# Designing an antibody against a Fodinibius DUF5619 protein

This site asks a binder to satisfy two kinds of chemistry at once. Exposed strands offer small and aromatic side chains to cover, while nearby charges and backbone groups need polar partners to replace the water that binding removes. The target is a DUF5619 domain-containing protein from Fodinibius, possibly just one domain of it, and the binder is an antibody Fv.

Target: MDSTVQQQKNFAIEFARKLASQDYGTAYTMTATGYKHSTSLEDMQNKFEVIVTDDWNIGQIVAGEYMASWPNKQPEDLGWVYVAISGDLYSEAITVTICNENDQLKIREVEFGRP

Starting design: VH: EVQLVESGGGLIQPGGSLRLSCAASGLTLSKYYMSWVRQAPGKGLEWVSVIKPKGITYYADSVKGRFTISRDNSKNTLYLQMNSLRAEDTAVYYCAREARGDDSWGQGTLVTVSS VL: DIQMTQSPSSLSASVGDRVTITCQASQDIFIFLNWYQQKPGKAPKLLIYDIDKLGTGVPSRFSGSGSGTDFTFTISSLQPEDIATYYCQQFFSNRTTFGQGTRLEIK

All structures and outcomes here are computed, with no measured affinity behind them. Numbering is sequential along each chain. Binder residues are marked heavy or light, and unmarked residues are the target's. The starting design is the first lead.

## Variant 1

Q: What does heavy Tyr32Val + heavy Glu98Leu do?

A: Computed binding goes down sharply. Heavy Tyr32 rests against Leu89, which the shorter valine only grazes. Heavy Glu98 forms a salt bridge with Arg114 that leucine cannot make, and heavy Arg100 loses Tyr90 and Ser91. Any of these losses could contribute.

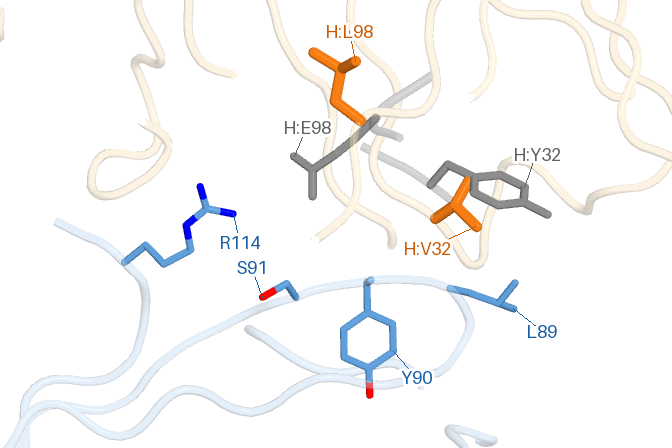
Heavy Glu98Leu and heavy Tyr32Val near Leu89 and Arg114, with old side chains gray, new ones orange and target residues blue. Here and below, any dashes link polar atoms that lie close in one sampled model; the text follows the consensus of the predictions, so the two can differ.

## Variant 2

Q: How does heavy Arg100Gly + light Phe91Tyr fare?

A: It underperforms the current lead in silico. Glycine gives up heavy Arg100's contact with Tyr90 and hydrogen bond to Ser91. Light Tyr91 gains a backbone hydrogen bond to Arg114, apparently too little compensation.

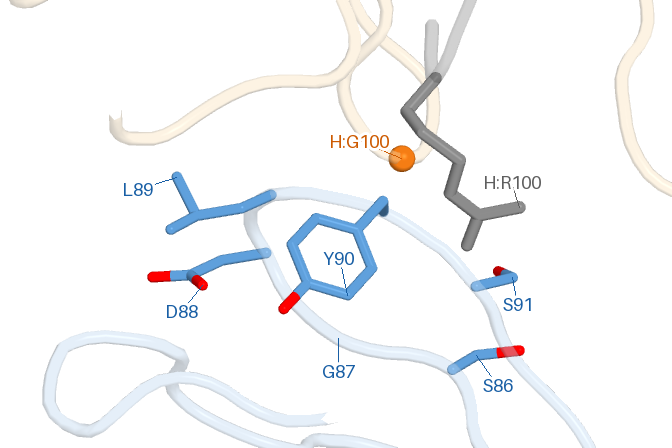
Heavy Arg100Gly beside the target's Ser86 to Ser91.

## Variant 3

Q: What follows from light Phe30Leu + light Asn94Gln?

A: Computed binding goes down. The light Phe30 ring spans Val62, Gly64, Tyr82 and Ala84, whereas leucine reaches only Gly64 and Tyr82. Light Gln94 keeps asparagine's contacts with Arg114 and Pro115, but light Phe92 loses Pro115. Reduced nonpolar coverage may explain the drop.

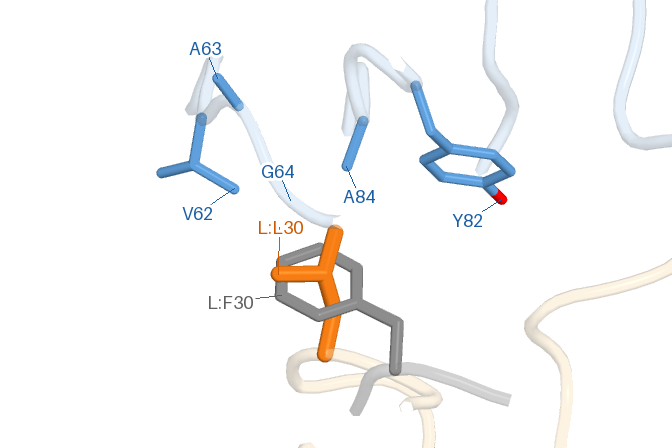
Light Phe30Leu with Val62, Gly64, Tyr82 and Ala84.

## Variant 4

Q: How does heavy Gly101Ser + light Thr96Val compare?

A: It outperforms in silico and becomes the current lead. Neither new side chain holds a contact with the target, and light Thr96 only brushed Arg114. Elsewhere, heavy Glu98 now hydrogen-bonds to the Ser91 backbone, heavy Arg100 meets Asp88, and light Lys53 bonds to Gln60. The benefit may be indirect, through loop shape.

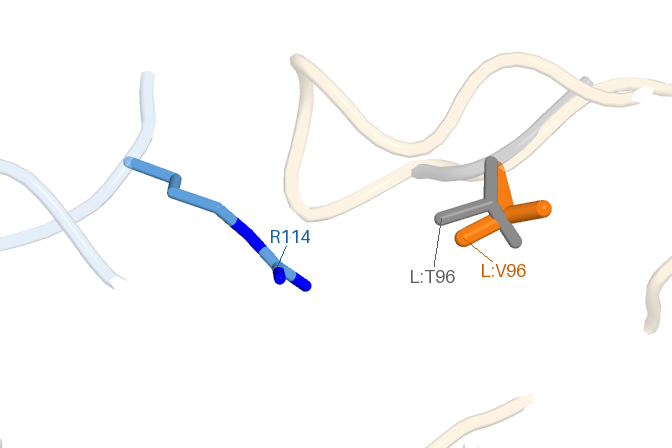
Light Thr96Val near Arg114.

## Variant 5

Q: What happens with light Phe30Leu + light Ser93His?

A: Computed binding goes down steeply. Leucine again covers less, giving up Val62, Ala63 and Ala84. Light His93 leans on Pro115, which serine scarcely reached, while light Phe92 loses that proline. The bulkier histidine may disturb its loop.

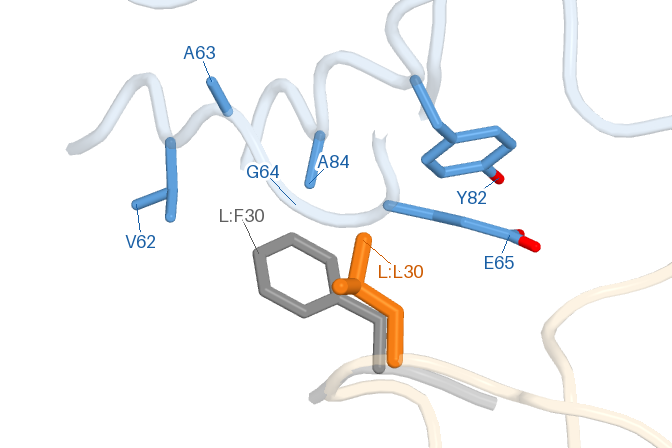
Light Phe30Leu facing Val62 to Glu65, Tyr82 and Ala84.

## Variant 6

Q: Where does heavy Lys31Leu + light Phe91Asp land?

A: It underperforms badly in silico. Heavy Leu31 keeps lysine's contact with Asp55 and adds Leu89, and light Asp91 retains the backbone bond to Arg114. However, the contacts gained in variant 4 disappear. Removing a positive charge and adding a negative one may suit this acidic target poorly.

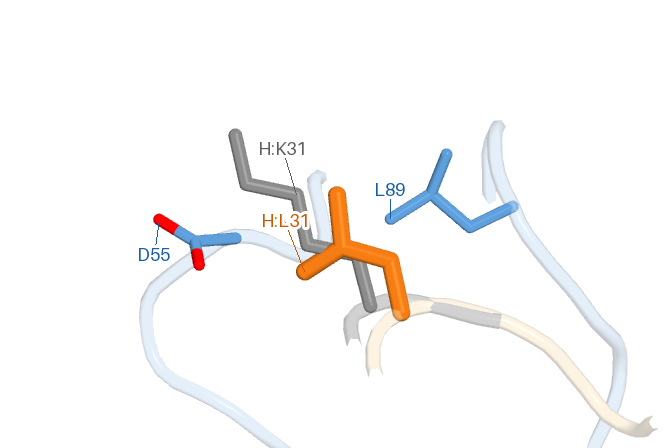
Heavy Lys31Leu with Asp55 and Leu89.

## Variant 7

Q: What is the effect of heavy Arg100His + light Asn94Val?

A: A large drop in computed binding results. Heavy Arg100 lies along Asp88, Leu89 and Tyr90 and hydrogen-bonds to Ser91 and the Gly87 backbone; histidine keeps only the Gly87 bond. Light Val94 preserves the backbone pairing with Pro115 but lacks the amide that bonds to Arg114's backbone. Both changes plausibly cost polar anchoring.

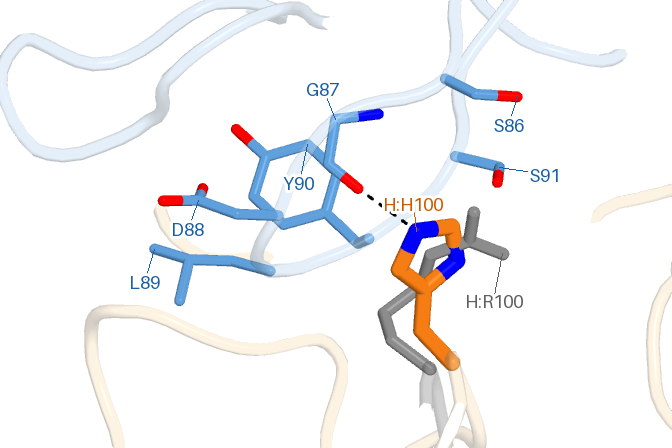
Heavy Arg100His along the target's Ser86 to Ser91.

## Variant 8

Q: How does heavy Lys31Val + heavy Tyr33Lys perform?

A: Computed binding goes down. Heavy Val31 trades Asp55 for Leu89. Heavy Lys33 still touches Tyr90, turns tyrosine's hydrogen bond with Glu92 into a salt bridge and bonds to the Ser91 backbone. Its charge also sits near Arg114, where repulsion may offset those gains.

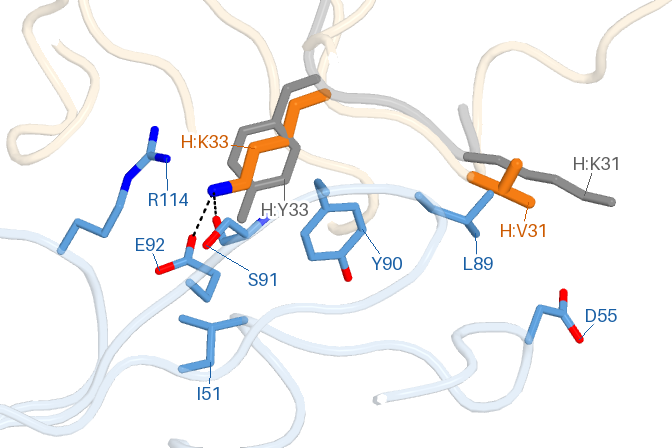
Heavy Tyr33Lys and heavy Lys31Val with Asp55, Leu89, Tyr90, Glu92 and Arg114.

## Variant 9

Q: What comes of light Gly55Ala + light Phe92Asn?

A: Computed binding goes up, making this the current lead. Light position 55 stays clear of the target. Light Asn92 gives up phenylalanine's contact with Pro115 but stays against Tyr82 and adds a hydrogen bond to it. Light Ser93 and light Asn94 gain bonds to Arg114. This polar network seems to outweigh the loss of heavy Glu98's salt bridge.

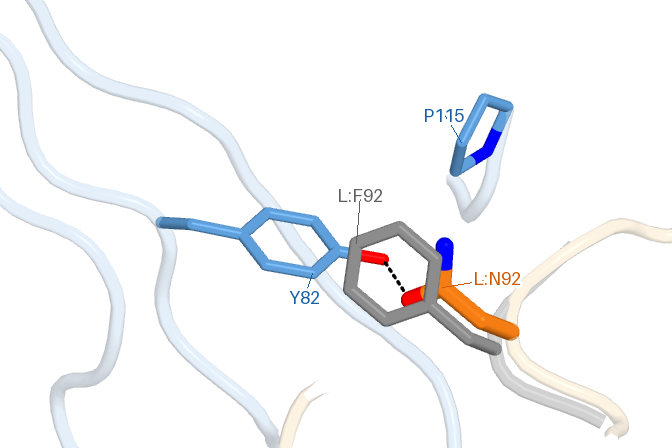
Light Phe92Asn beside Tyr82 and Pro115.

## Variant 10

Q: How does light Phe32Leu + light Lys53Asn compare?

A: In silico, it underperforms by a wide margin. Light Phe32 covers Tyr82, Ala84, Ser91 and Arg114, while leucine retains only Ser91. Light Phe30 also loses Val62 and Tyr82. Light Lys53 had only a faint contact with Gln60, which asparagine drops, so the missing ring is the likelier cause.

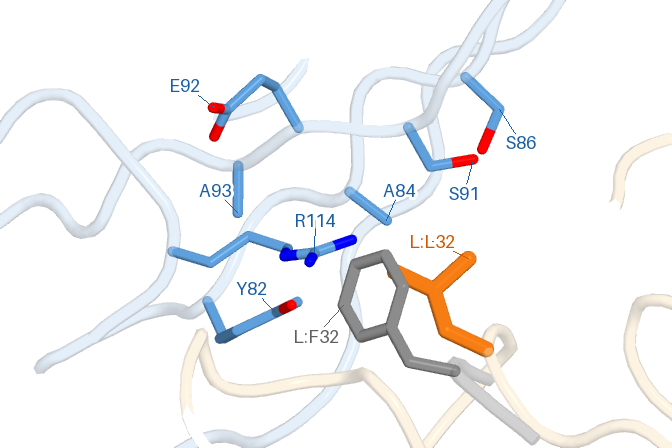
Light Phe32Leu among Tyr82, Ala84, Ser91 and Arg114.

## Variant 11

Q: What does heavy Glu98Tyr + light Phe30Leu do?

A: It outperforms in silico and takes over as the current lead. Heavy Glu98 had drifted out of contact, and tyrosine just brushes Ser91. Light Leu30 loses Val62 and Ala63 but this time keeps Ala84. Heavy Tyr33 gains a bond to the Ser91 backbone, heavy Lys54 forms a salt bridge with Asp54, and heavy Arg100 exchanges Leu89, Tyr90 and Ser91 for Gln60. Given variants 3 and 5, the leucine may merely be tolerated while the heavy loops settle differently.

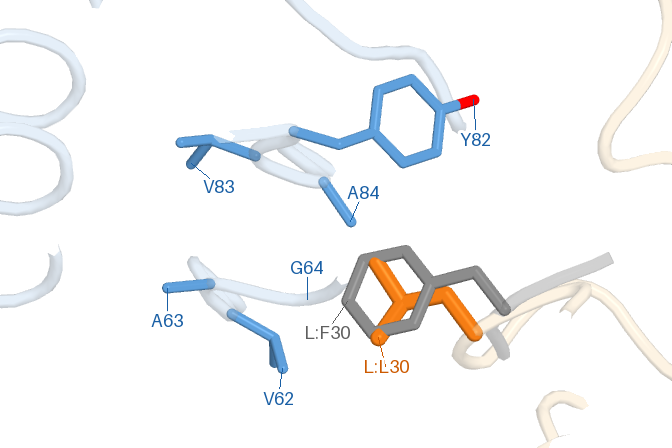
Light Phe30Leu against Val62, Gly64, Tyr82 and Ala84.

## Variant 12

Q: What happens with heavy Lys54Arg + heavy Arg100Lys?

A: Computed binding goes down a long way. Heavy Arg54 reproduces lysine's contacts, including the Asp54 salt bridge. Heavy Lys100 loses Gln60 but engages the stretch from Ser86 to Ser91 extensively, while heavy Tyr33 loses its Ser91 bond. With both charges preserved, the contacts do not explain so large a fall.

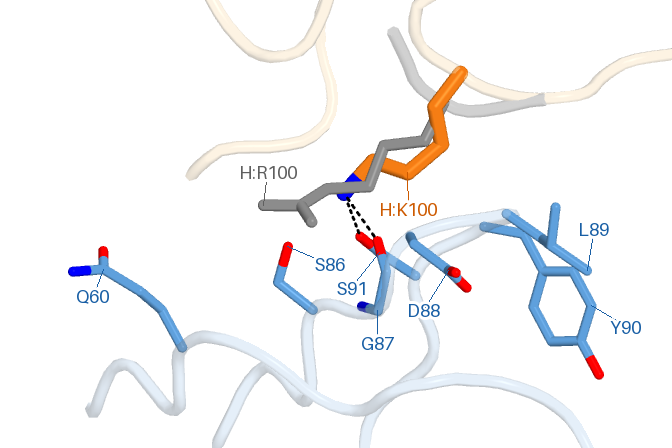
Heavy Arg100Lys with Gln60 and Ser86 to Ser91.

## Variant 13

Q: How does heavy Tyr32Arg + heavy Tyr98Lys fare?

A: It underperforms heavily in silico. Heavy Tyr32's contact with Leu89 and heavy Tyr98's faint one with Ser91 give way to glancing touches around Leu89 and Tyr90. Heavy Lys54 also loses its bonds to the Glu49 and Val52 backbones. Flexible, charged side chains probably fit this nonpolar patch less well than rings.

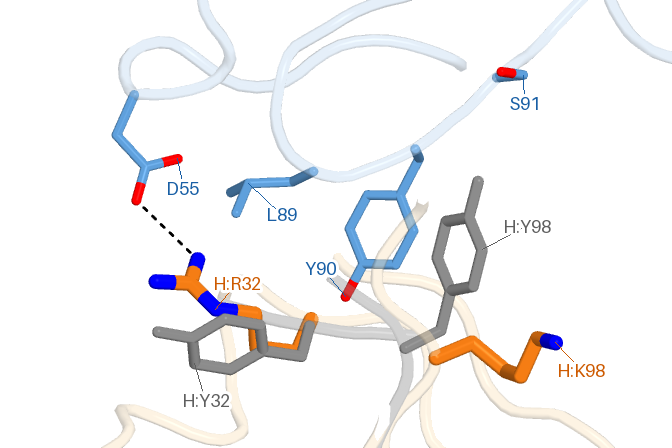
Heavy Tyr32Arg and heavy Tyr98Lys near Asp55, Leu89, Tyr90 and Ser91.

## Variant 14

Q: What follows from light Leu30Thr + light Asn94Arg?

A: Computed binding goes down sharply. Light Thr30 keeps Gly64 and Tyr82 but loses Ala84, as does light Ile31. Light Arg94 still bonds to the backbones of Arg114 and Pro115, yet loses asparagine's hold on the Arg114 side chain, perhaps because like charges repel.

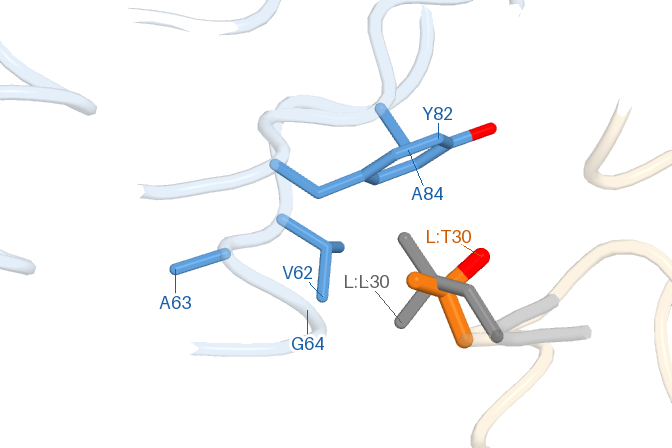
Light Leu30Thr with Gly64, Tyr82 and Ala84.

## Variant 15

Q: Where does heavy Lys54Asn + heavy Arg100Pro land?

A: It falls far below the current lead in silico. Heavy Asn54 bonds to the Val50 backbone but forfeits the Asp54 salt bridge and the Glu49 and Val52 bonds. Heavy Pro100 touches Gly87, Asp88 and Tyr90 but cannot donate arginine's hydrogen bonds to Gln60, Ser86 and Gly87. Both positions appear to need long donors.

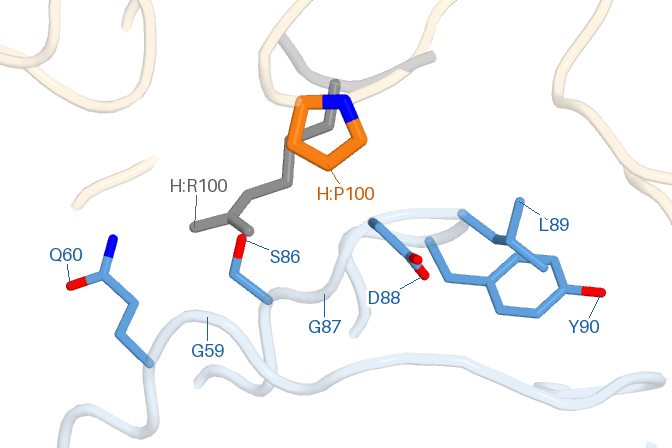
Heavy Arg100Pro near Gln60 and Ser86 to Tyr90.

## Variant 16

Q: What is the effect of heavy Tyr98Gln + light Ser93Trp?

A: Computed binding goes down greatly. Heavy Gln98 loses tyrosine's slight contact with Ser91. Light Trp93 rests on Pro115 but surrenders serine's backbone bond to Arg114. The heavy Lys54 salt bridge and heavy Arg100's Gln60 bond also break, suggesting a wider shift in the pose.

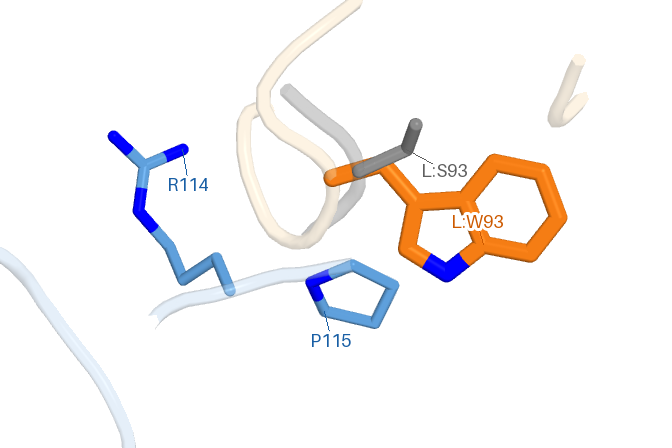
Light Ser93Trp beside Arg114 and Pro115.

## What this target wants

The best design is variant 11, which far outperforms the start in silico and has a confidently predicted interface. It carries heavy Glu98Tyr + heavy Gly101Ser + light Phe30Leu + light Gly55Ala + light Phe92Asn + light Thr96Val.

Final design: VH: EVQLVESGGGLIQPGGSLRLSCAASGLTLSKYYMSWVRQAPGKGLEWVSVIKPKGITYYADSVKGRFTISRDNSKNTLYLQMNSLRAEDTAVYYCARYARSDDSWGQGTLVTVSS VL: DIQMTQSPSSLSASVGDRVTITCQASQDILIFLNWYQQKPGKAPKLLIYDIDKLATGVPSRFSGSGSGTDFTFTISSLQPEDIATYYCQQFNSNRVTFGQGTRLEIK

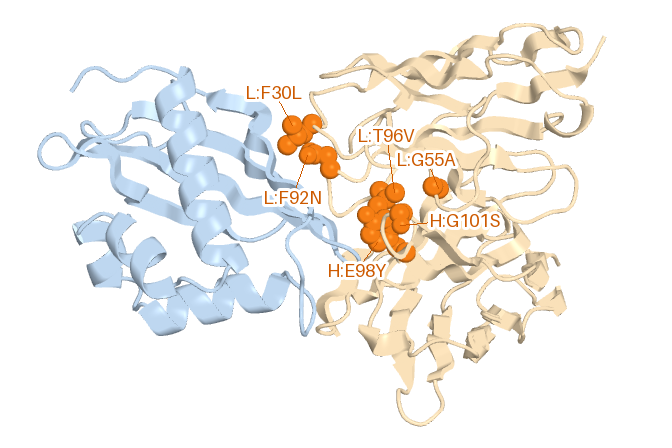
The final complex, with the target pale blue, the binder pale orange and side chains that differ from the start as orange spheres.

Because changes come in pairs, each position's role is an inference. The predictions favor nonpolar cover for Tyr82 and Ala84, from a ring at light 32 and leucine or phenylalanine at light 30. They favor tyrosines at heavy 32 and 33 against Leu89 and Tyr90, and at heavy 98 despite its slight contact.

For polar anchors, they favor heavy Lys54 reaching Asp54 and nearby backbone, and heavy Arg100 reaching Gln60, Ser86 and Gly87. Heavy Lys52, never varied, pairs with Glu92. Small, neutral hydrogen-bonding residues at light 92 to 94 suit Tyr82, Arg114 and Pro115.

The predictions disfavor bulk at light 93, added positive charge near Arg114, loss of the rings at heavy 32 or light 32, and every tested replacement of heavy Lys54, heavy Arg100 or light Asn94, even the conservative ones.